Nanobody mutations against a DUF2283 domain-containing protein

Target, a DUF2283 domain-containing protein from a Chloroflexota bacterium (possibly one domain of it): MMLIEYDPEADALYIRLTKDESGHGEVSHTRELDEQRRVDIGEADEVIGVEILWASQGFTLAGLPQRREIGEALNSLGTFASVS

Starting nanobody (VHH): QVQLVESGGGSVQAGGSLRLSCAASGTISSVEAMGWFRQAPGKEREGVAALLTSSGSTYYADSVKGRFTVSLDNAKNTVYLQMNSLKPEDTALYYCAASDGEIIFQLGPRAYDYWGQGTQVTVSA

A model of the two together, with the target as the first chain:
């Protein structure tokens, strides 16, 4: 189960992907896919979440972890599919 | 790589119609979305219409709904923008864009990697 948060002042979307058994979700480091998309990684090399900058201006899902699940979740929200 | 060439721009009086064309070439089998954008002087580029190539789903800016129609001719690898009931506010440089990946917010310009040179549309009162 993933959680999706949108900050309209920053125009930033955060998609939290992890649900580990320990309840641990601290970010160890961040991997930049490009200037717009970042992946947060935990100490056990687990994916914590994905941050999308300028989200309302559009973005690609290419290269994201759990790409299919993320796409399905975002499309089901409707709100982001209609923003232009 | 994908190359896009727009045509069909011009001048028309308010209430008139124009049809823009965008011919795609190159690795077009990988293209998953195509869209039309416009930019008027002193304004930011804005999404006008978009089409997903696999599903045929279409998306329109509120300002053009009911007046503009985007369509794809697969045989010619050409996307069209039919523009009816044109208004002076529609005056802009119109761009064709394409993406070879799945995208979110189909009218957002940052979703698209390939761009044409643009074609001018001028609507006089």
């Amino acid at each position: 189960m993933m959680l999706i948060e949108y900050d309209p002042e920053a125009d930033a979307l955060y998609i939290r992907l992890t649900k580990d058994e320990s309840g641990h979700g601290e970010v160890s480091h961040t991997r930049e896919l490009d200037e717009q998309r970042r992946v947060d990684i935990g100490e056990a090399d687990e994916v914590i979440g994905v941050e999308i900058l300028w989200a309302s201006q559009g973005f690609t899902l290419a290269g994201l972890p759990q790409r299919r699940e993320i796409g399905e979740a975002l499309n089901s929200l409707g709100t982001f599919a209609s923003v232009s | 790589q994908v190359q896009l060439v727009e045509s069909g721009g011009g001048s028309v009086q308010a209430g008139g119609s124009l049809r823009l064309s965008c011919a795609a070439s190159g690795t077009i089998s990988s293209v998953e979305a195509m869209g039309w954008f416009r930019q008027a002087p002193g304004k930011e580029r804005e999404g006008v219409a978009a089409l997903l190539t696999s599903s045929g789903s279409t998306y329109y800016a509120d300002s053009v709904k009911g007046r503009f129609t985007v369509s794809l001719d697969n045989a010619k690898n050409t996307v069209y923008l039919q523009m009816n009931s044109l208004k002076p506010e529609d005056t802009a440089l119109y761009y064709c864009a394409a993406s070879d990946g799945e995208i979110i917010f189909q009218l957002g310009p940052r979703a698209y990697d390939y761009w044409g040179q643009g074609t001018q549309v001028t609507v006089s009162a």

The site centres on the target's W54–L61 loop, with Q36, L74, F80 and A81 alongside. The nanobody meets it through CDR3, where all mutations lie unless noted. Residues are numbered sequentially along each chain, not by an antibody scheme. All structures and outcomes here are computed, not measured. Each round mutates the current lead, the best design so far, and is compared with it.

Round 1. Q: The binder's L107 has no lasting contact with the target. What does L107I do? A: It scores below the starting design and is dropped. Isoleucine reaches the target's V83, but branching next to the backbone may suit this part of the loop less well.

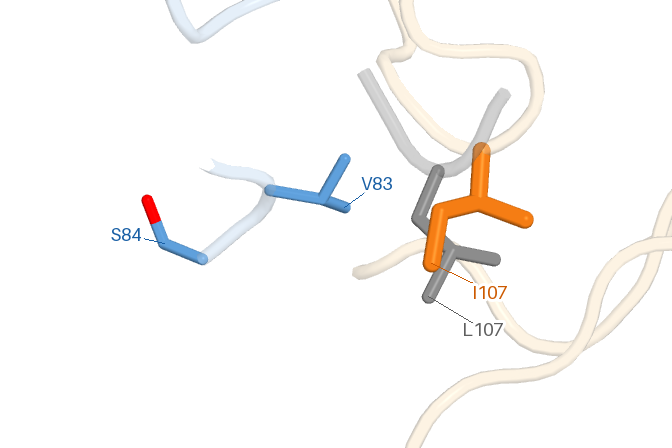
L107I beside the target's V83 and S84, with the old side chain gray, the new one orange and target residues blue. These views use one predicted model apiece and draw its polar contacts as dashes; the discussion ignores those that don't recur across predictions.

Round 2. Q: The binder's E102 hydrogen-bonds through its backbone to the target's T60 and L61, and rests against L61. How does E102P fare? A: It scores about level, so the lead stands. Proline keeps these contacts, which suggests that they depend little on the acidic side chain.

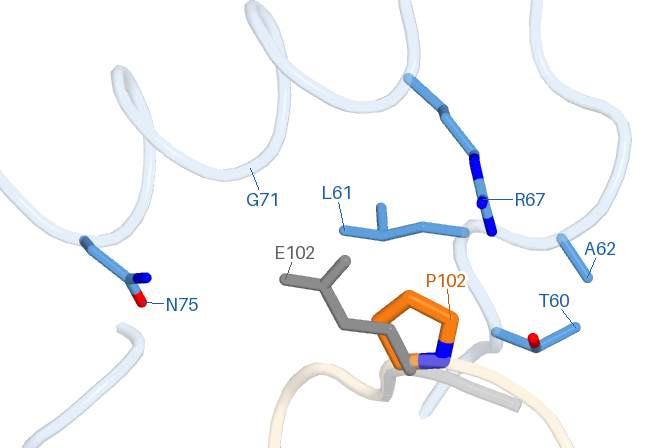
E102P with the target's T60, L61, A62 and R67.

Round 3. Q: The binder's A111 sits against the target's G58 and F59. What happens with A111Y? A: It is far inferior by the score and is discarded. The model finds no reliable binding arrangement, probably because an aromatic ring cannot fit where a methyl group lay close to the target loop.

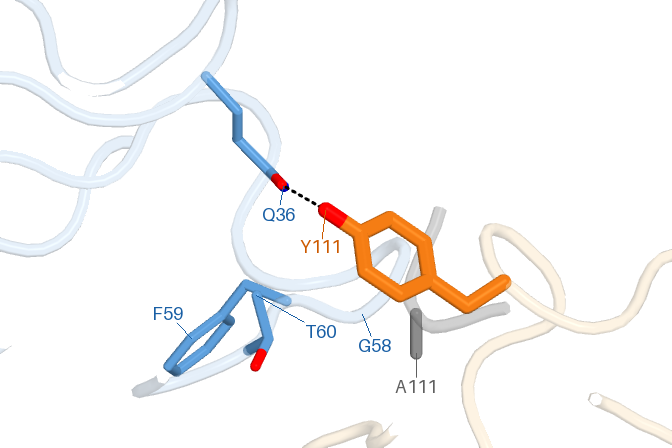
A111Y with the target's Q36, G58, F59 and T60.

Round 4. Q: In the binder, G101 grazes the target's T60, Q106 has no stable contact, and R110 lies against Q36, W54 and Q57, hydrogen-bonding to Q57. What do G101H, Q106F and R110N do together? A: They score far below the lead and are dropped. The complex cannot be modelled with confidence. Shortening the well-connected arginine is a plausible cause, but this round cannot separate the mutations.

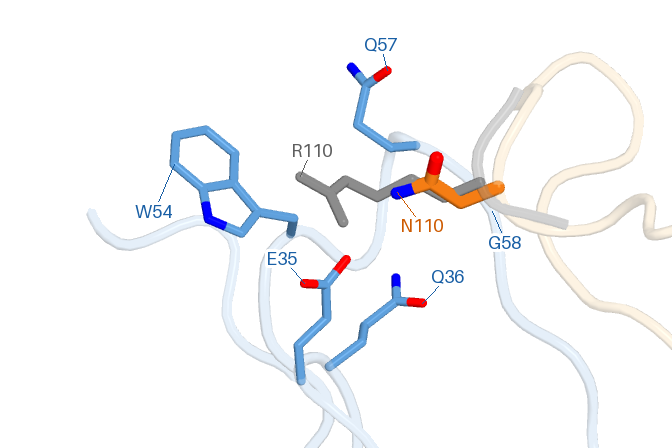
R110N with the target's E35, Q36, W54, Q57 and G58.

Round 5. Q: The binder's D113 makes no persistent target contact. Does D113G matter? A: It is predicted to stabilize the complex and becomes the current lead. Glycine also stays clear of the target, so direct contacts do not explain the gain. Removing a charge or freeing the backbone may help CDR3 settle.

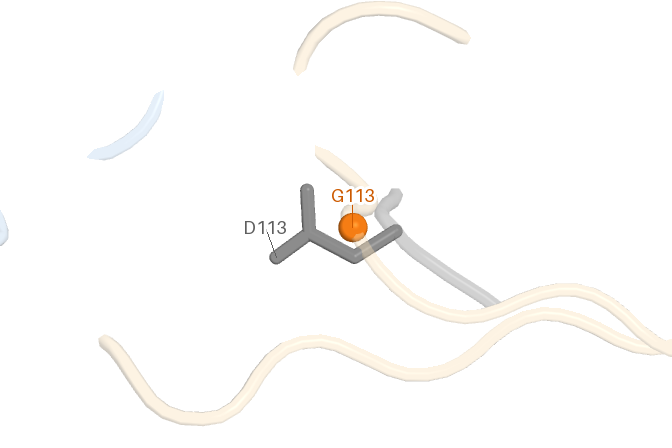
D113G, with no target residue near enough to draw.

Round 6. Q: In the current lead, the binder's R110 adds a salt bridge with the target's E35 to its contacts with Q36, W54 and Q57. What does R110N do alone? A: It scores far below the lead, which stands. Asparagine still touches Q57 and keeps the backbone hydrogen bond, but loses E35, Q36 and W54, while the binder's F105 picks up the target's A81. Arginine's reach and charge both seem to matter, and their loss could have been enough to sink round 4.

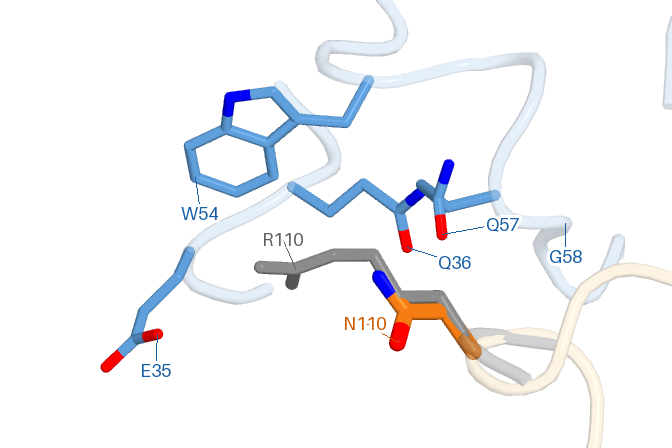
R110N with the target's E35, Q36, W54, Q57 and G58.

Round 7. Q: What if R110G removes the binder side chain that spans the target's E35, Q36, W54 and Q57? A: The variant is far inferior by the score and is set aside. Only the backbone hydrogen bond with Q57 survives, so this position apparently contributes much through its side chain.

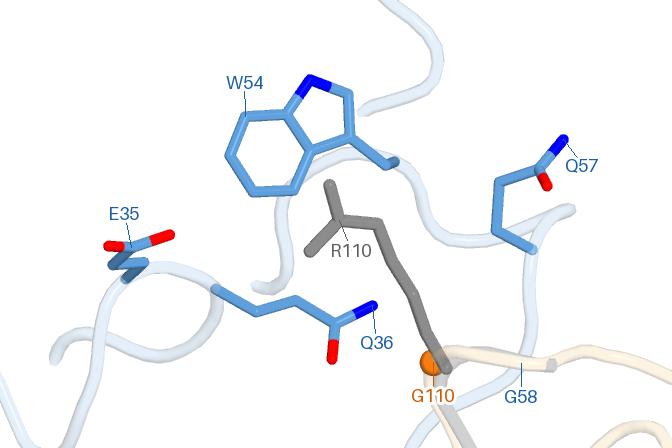
R110G with the target's E35, Q36, W54, Q57 and G58.

Round 8. Q: The binder's P109 only brushes the target's Q57. How does P109Q compare? A: The score is essentially unchanged, and proline stays. Glutamine forms a backbone hydrogen bond with Q57, and the binder's F105 reaches the target's T79. These gains may be offset by the loss of proline's rigidity.

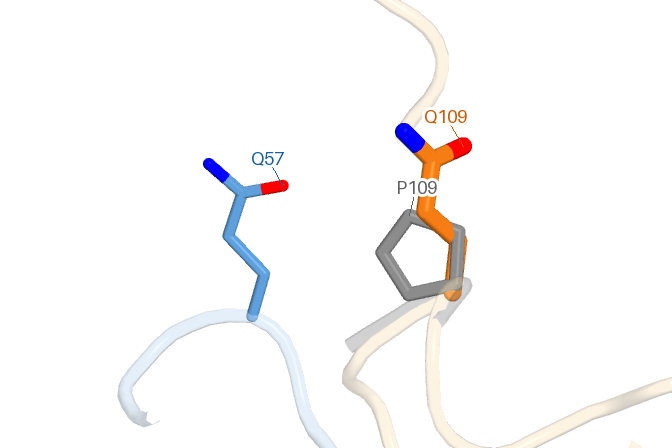
P109Q beside the target's Q57.

Round 9. Q: The binder's L52, in CDR2, has no regular target contact. Its I104 bonds to the backbone of the target's F59 and nestles among F59, L61 and L74, while its F105 covers A55, S56, G58 and F59. What comes of L52I, I104V and F105K? A: The combination is superior by the score, and all three enter the current lead. I52 has no lasting contact here either. V104 keeps F59 and L61 but lets go of L74, and K105 lies along S56, G58 and F80. Lysine's long, flexible chain may suit this partly polar surface, though no single mutation can be credited.

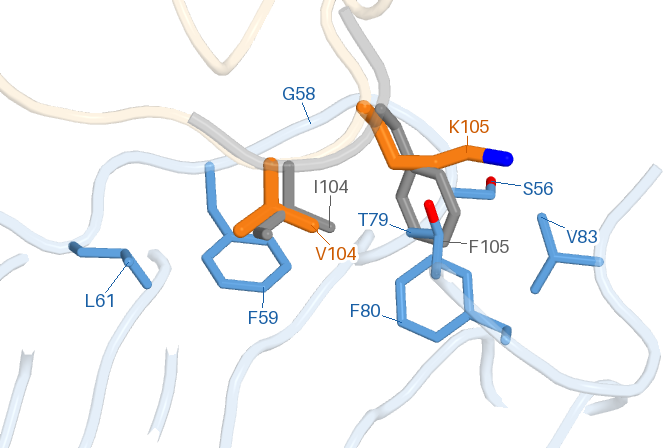
I104V and F105K with the target's S56, G58, F59, L61 and F80.

Round 10. Q: The binder's R110 still pairs with the target's E35 and touches Q36, W54 and Q57. What is the effect of R110D? A: It is predicted to destabilize the complex greatly and is rejected. Aspartate holds on to Q57 alone. Its negative charge may be unwelcome near E35, but neutral replacements also lost heavily, so the missing arginine is the simpler explanation.

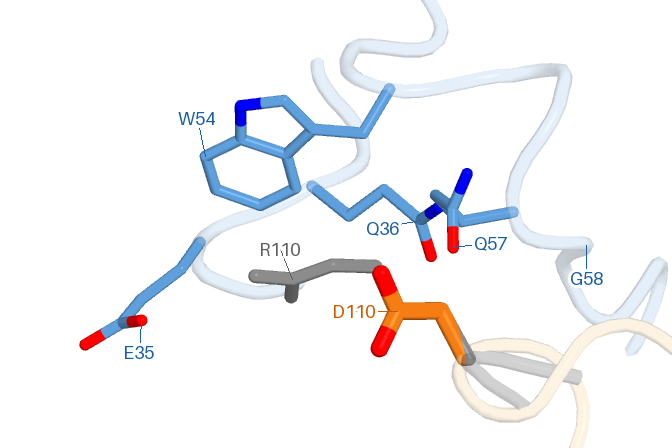
R110D with the target's E35, Q36, W54, Q57 and G58.

Round 11. Q: The binder's I103 lightly touches the target's F59 and T60. Does I103V change anything? A: It roughly ties with the lead and is not kept. Valine hydrogen-bonds through its backbone to the target's S84. Such bonding needs no particular side chain, which may be why a methyl group makes little difference.

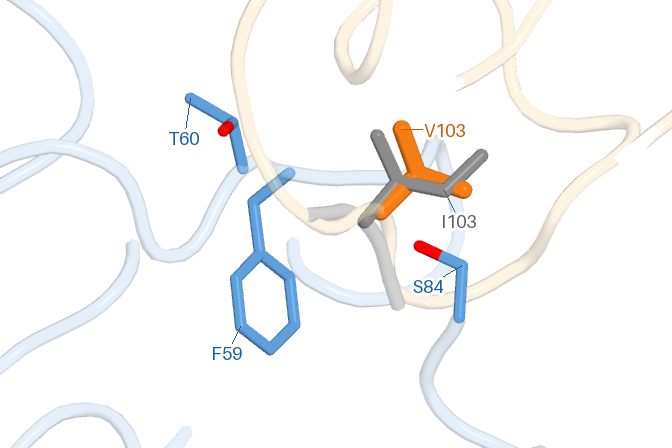
I103V with the target's F59, T60 and S84.

Round 12. Q: The binder's V104 holds the target's F59 and L61, G108 skims Q57 and G58, and P109 skims Q57. How do V104I, G108L and P109G fare? A: They score far below the lead and are discarded. No trustworthy model of the complex emerges. Earlier leads accommodated I104, so suspicion falls on moving the flexible glycine from 108 to 109 and adding bulk at 108, though neither is isolated here.

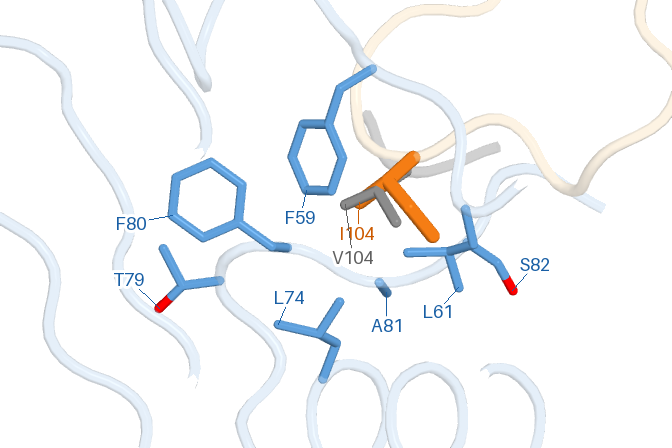
V104I with the target's F59, L61, L74 and F80.

Round 13. Q: The binder's A111 remains against the target's G58 and F59. What about A111T? A: It is far inferior by the score, and alanine stays. As with tyrosine, the binder cannot be placed with confidence. Even a small branched side chain seems too much for this space.

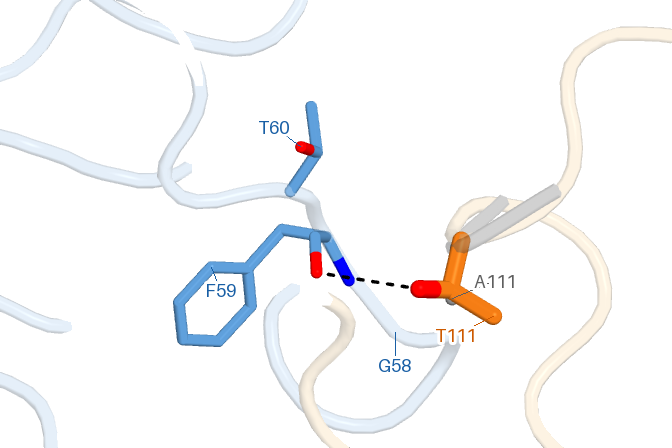
A111T with the target's G58, F59 and T60.

Round 14. Q: The binder's S99 is just within reach of the target's T60. What does S99F do? A: It is predicted to destabilize the complex substantially and is dropped. Phenylalanine presses against T60, which does not by itself explain the loss. A rigid, nonpolar ring may fit poorly at the base of CDR3.

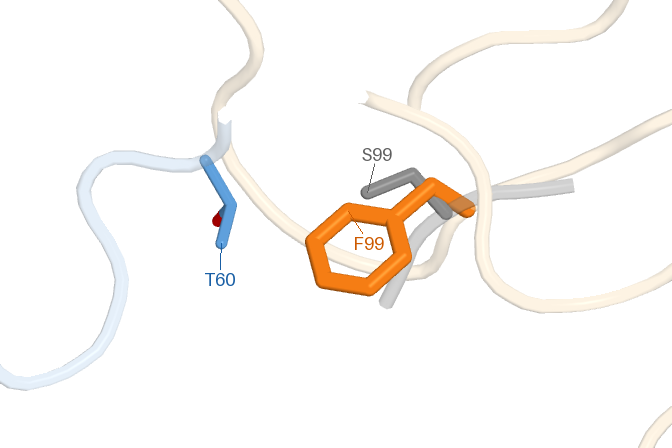
S99F beside the target's T60.

Round 15. Q: The binder's S99 grazes the target's T60, E102 bonds to T60 and L61, and R110 spans E35, Q36, W54 and Q57. What follows from S99D, E102Q and R110S? A: The set scores below the lead and is not adopted. D99 hydrogen-bonds to T60, and the binder's I103 settles against it too. Q102 keeps L61 but loses the T60 bond, and S110 retains only Q57. Losing arginine probably drives the drop. It is milder than with the single replacements at 110, so the other mutations may partly compensate.

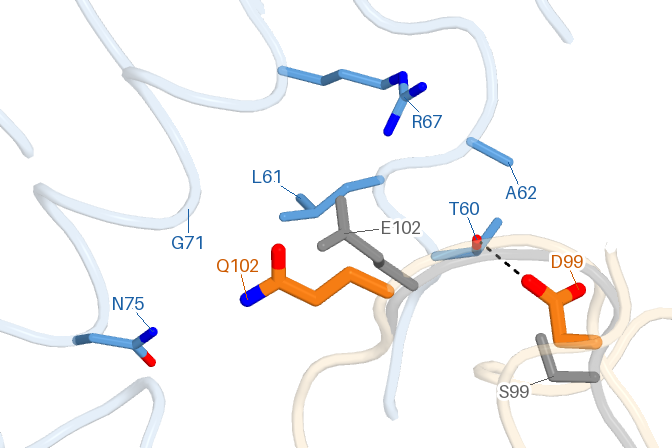
E102Q and S99D with the target's T60, L61, A62 and R67.

Round 16. Q: The binder's G108 makes only glancing contact with the target's Q57 and G58. How does G108Y score? A: It falls far below the lead and is rejected. Tyrosine leans on Q57, but the binder's V104 loses L61, A111 loses F59, and R110 loses its backbone bond with Q57. The loop probably needs glycine's small size or flexibility to seat these residues, which would also fit round 12.

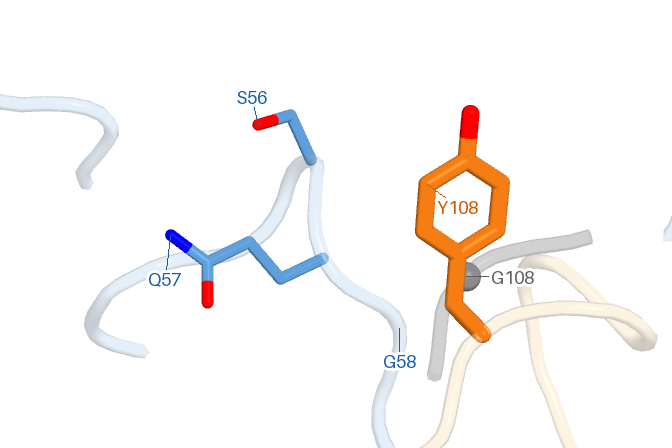
G108Y with the target's S56, Q57 and G58.

Round 17. Q: The binder's S99 still has only marginal contact with the target's T60. What happens with S99R? A: It scores above the lead and replaces it. Arginine lies against T60, and the binder's Q106 gains contact with the target's S82. Phenylalanine also reached T60, so that contact alone is not the explanation. A flexible chain with a charged tip may fit where a rigid ring does not.

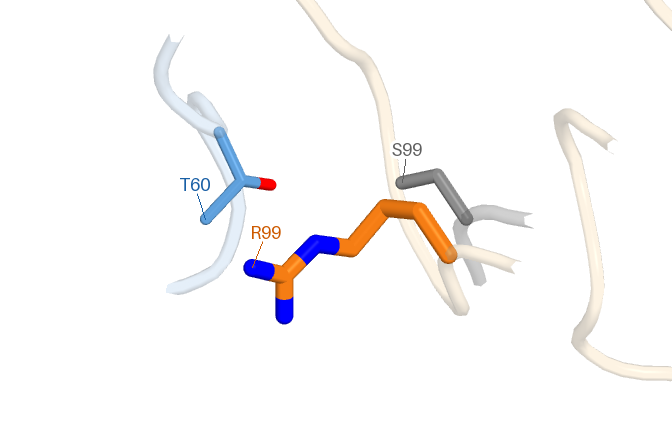
S99R beside the target's T60.

The best design carries L52I, S99R, I104V, F105K and D113G. It scores far above the start, and its interface is modelled with confidence.

Final nanobody: QVQLVESGGGSVQAGGSLRLSCAASGTISSVEAMGWFRQAPGKEREGVAALITSSGSTYYADSVKGRFTVSLDNAKNTVYLQMNSLKPEDTALYYCAARDGEIVKQLGPRAYGYWGQGTQVTVSA

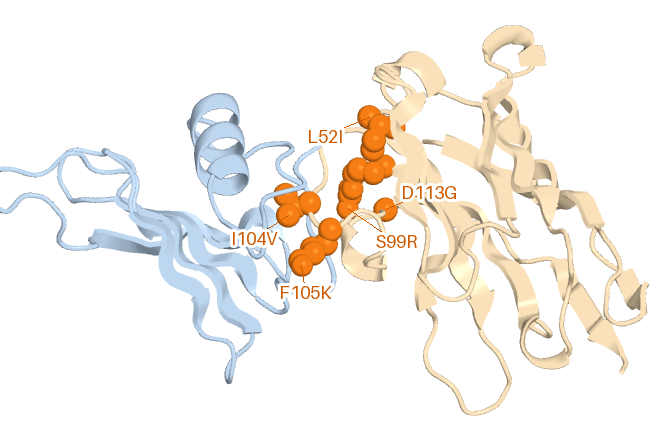
The whole final complex, with the target pale blue, the binder pale orange and side chains that differ from the start as orange spheres.

The predictions favor a CDR3 that hydrogen-bonds to the target's backbone, from binder positions 102, 104 and 110 to L61, F59 and Q57. The clearest side-chain preference is arginine at 110, long enough to cover Q36 and W54 and charged to pair with E35. They also favor alanine at 111, glycine at 108 and 113, and arginine at 99 beside T60.

In the final model, the binder's hydrophobic V104 sits among the target's F59, L61, F80 and V83, and K105 lies on G58 and F80 while bonding to the backbone of T79. Both arrived together with I52, so their separate worth is unknown. The binder's I52, I103 and Q106 engage the target's tail at S82 and S84. Binder positions 102, 103 and 109 appear tolerant of the changes tried singly, although E102 ends up in a salt bridge with the target's R67.

The predictions disfavor shortening R110, enlarging A111 or G108, an aromatic ring at 99 and isoleucine at 107. An added contact does not ensure a better score, especially when it unseats the rest of the loop.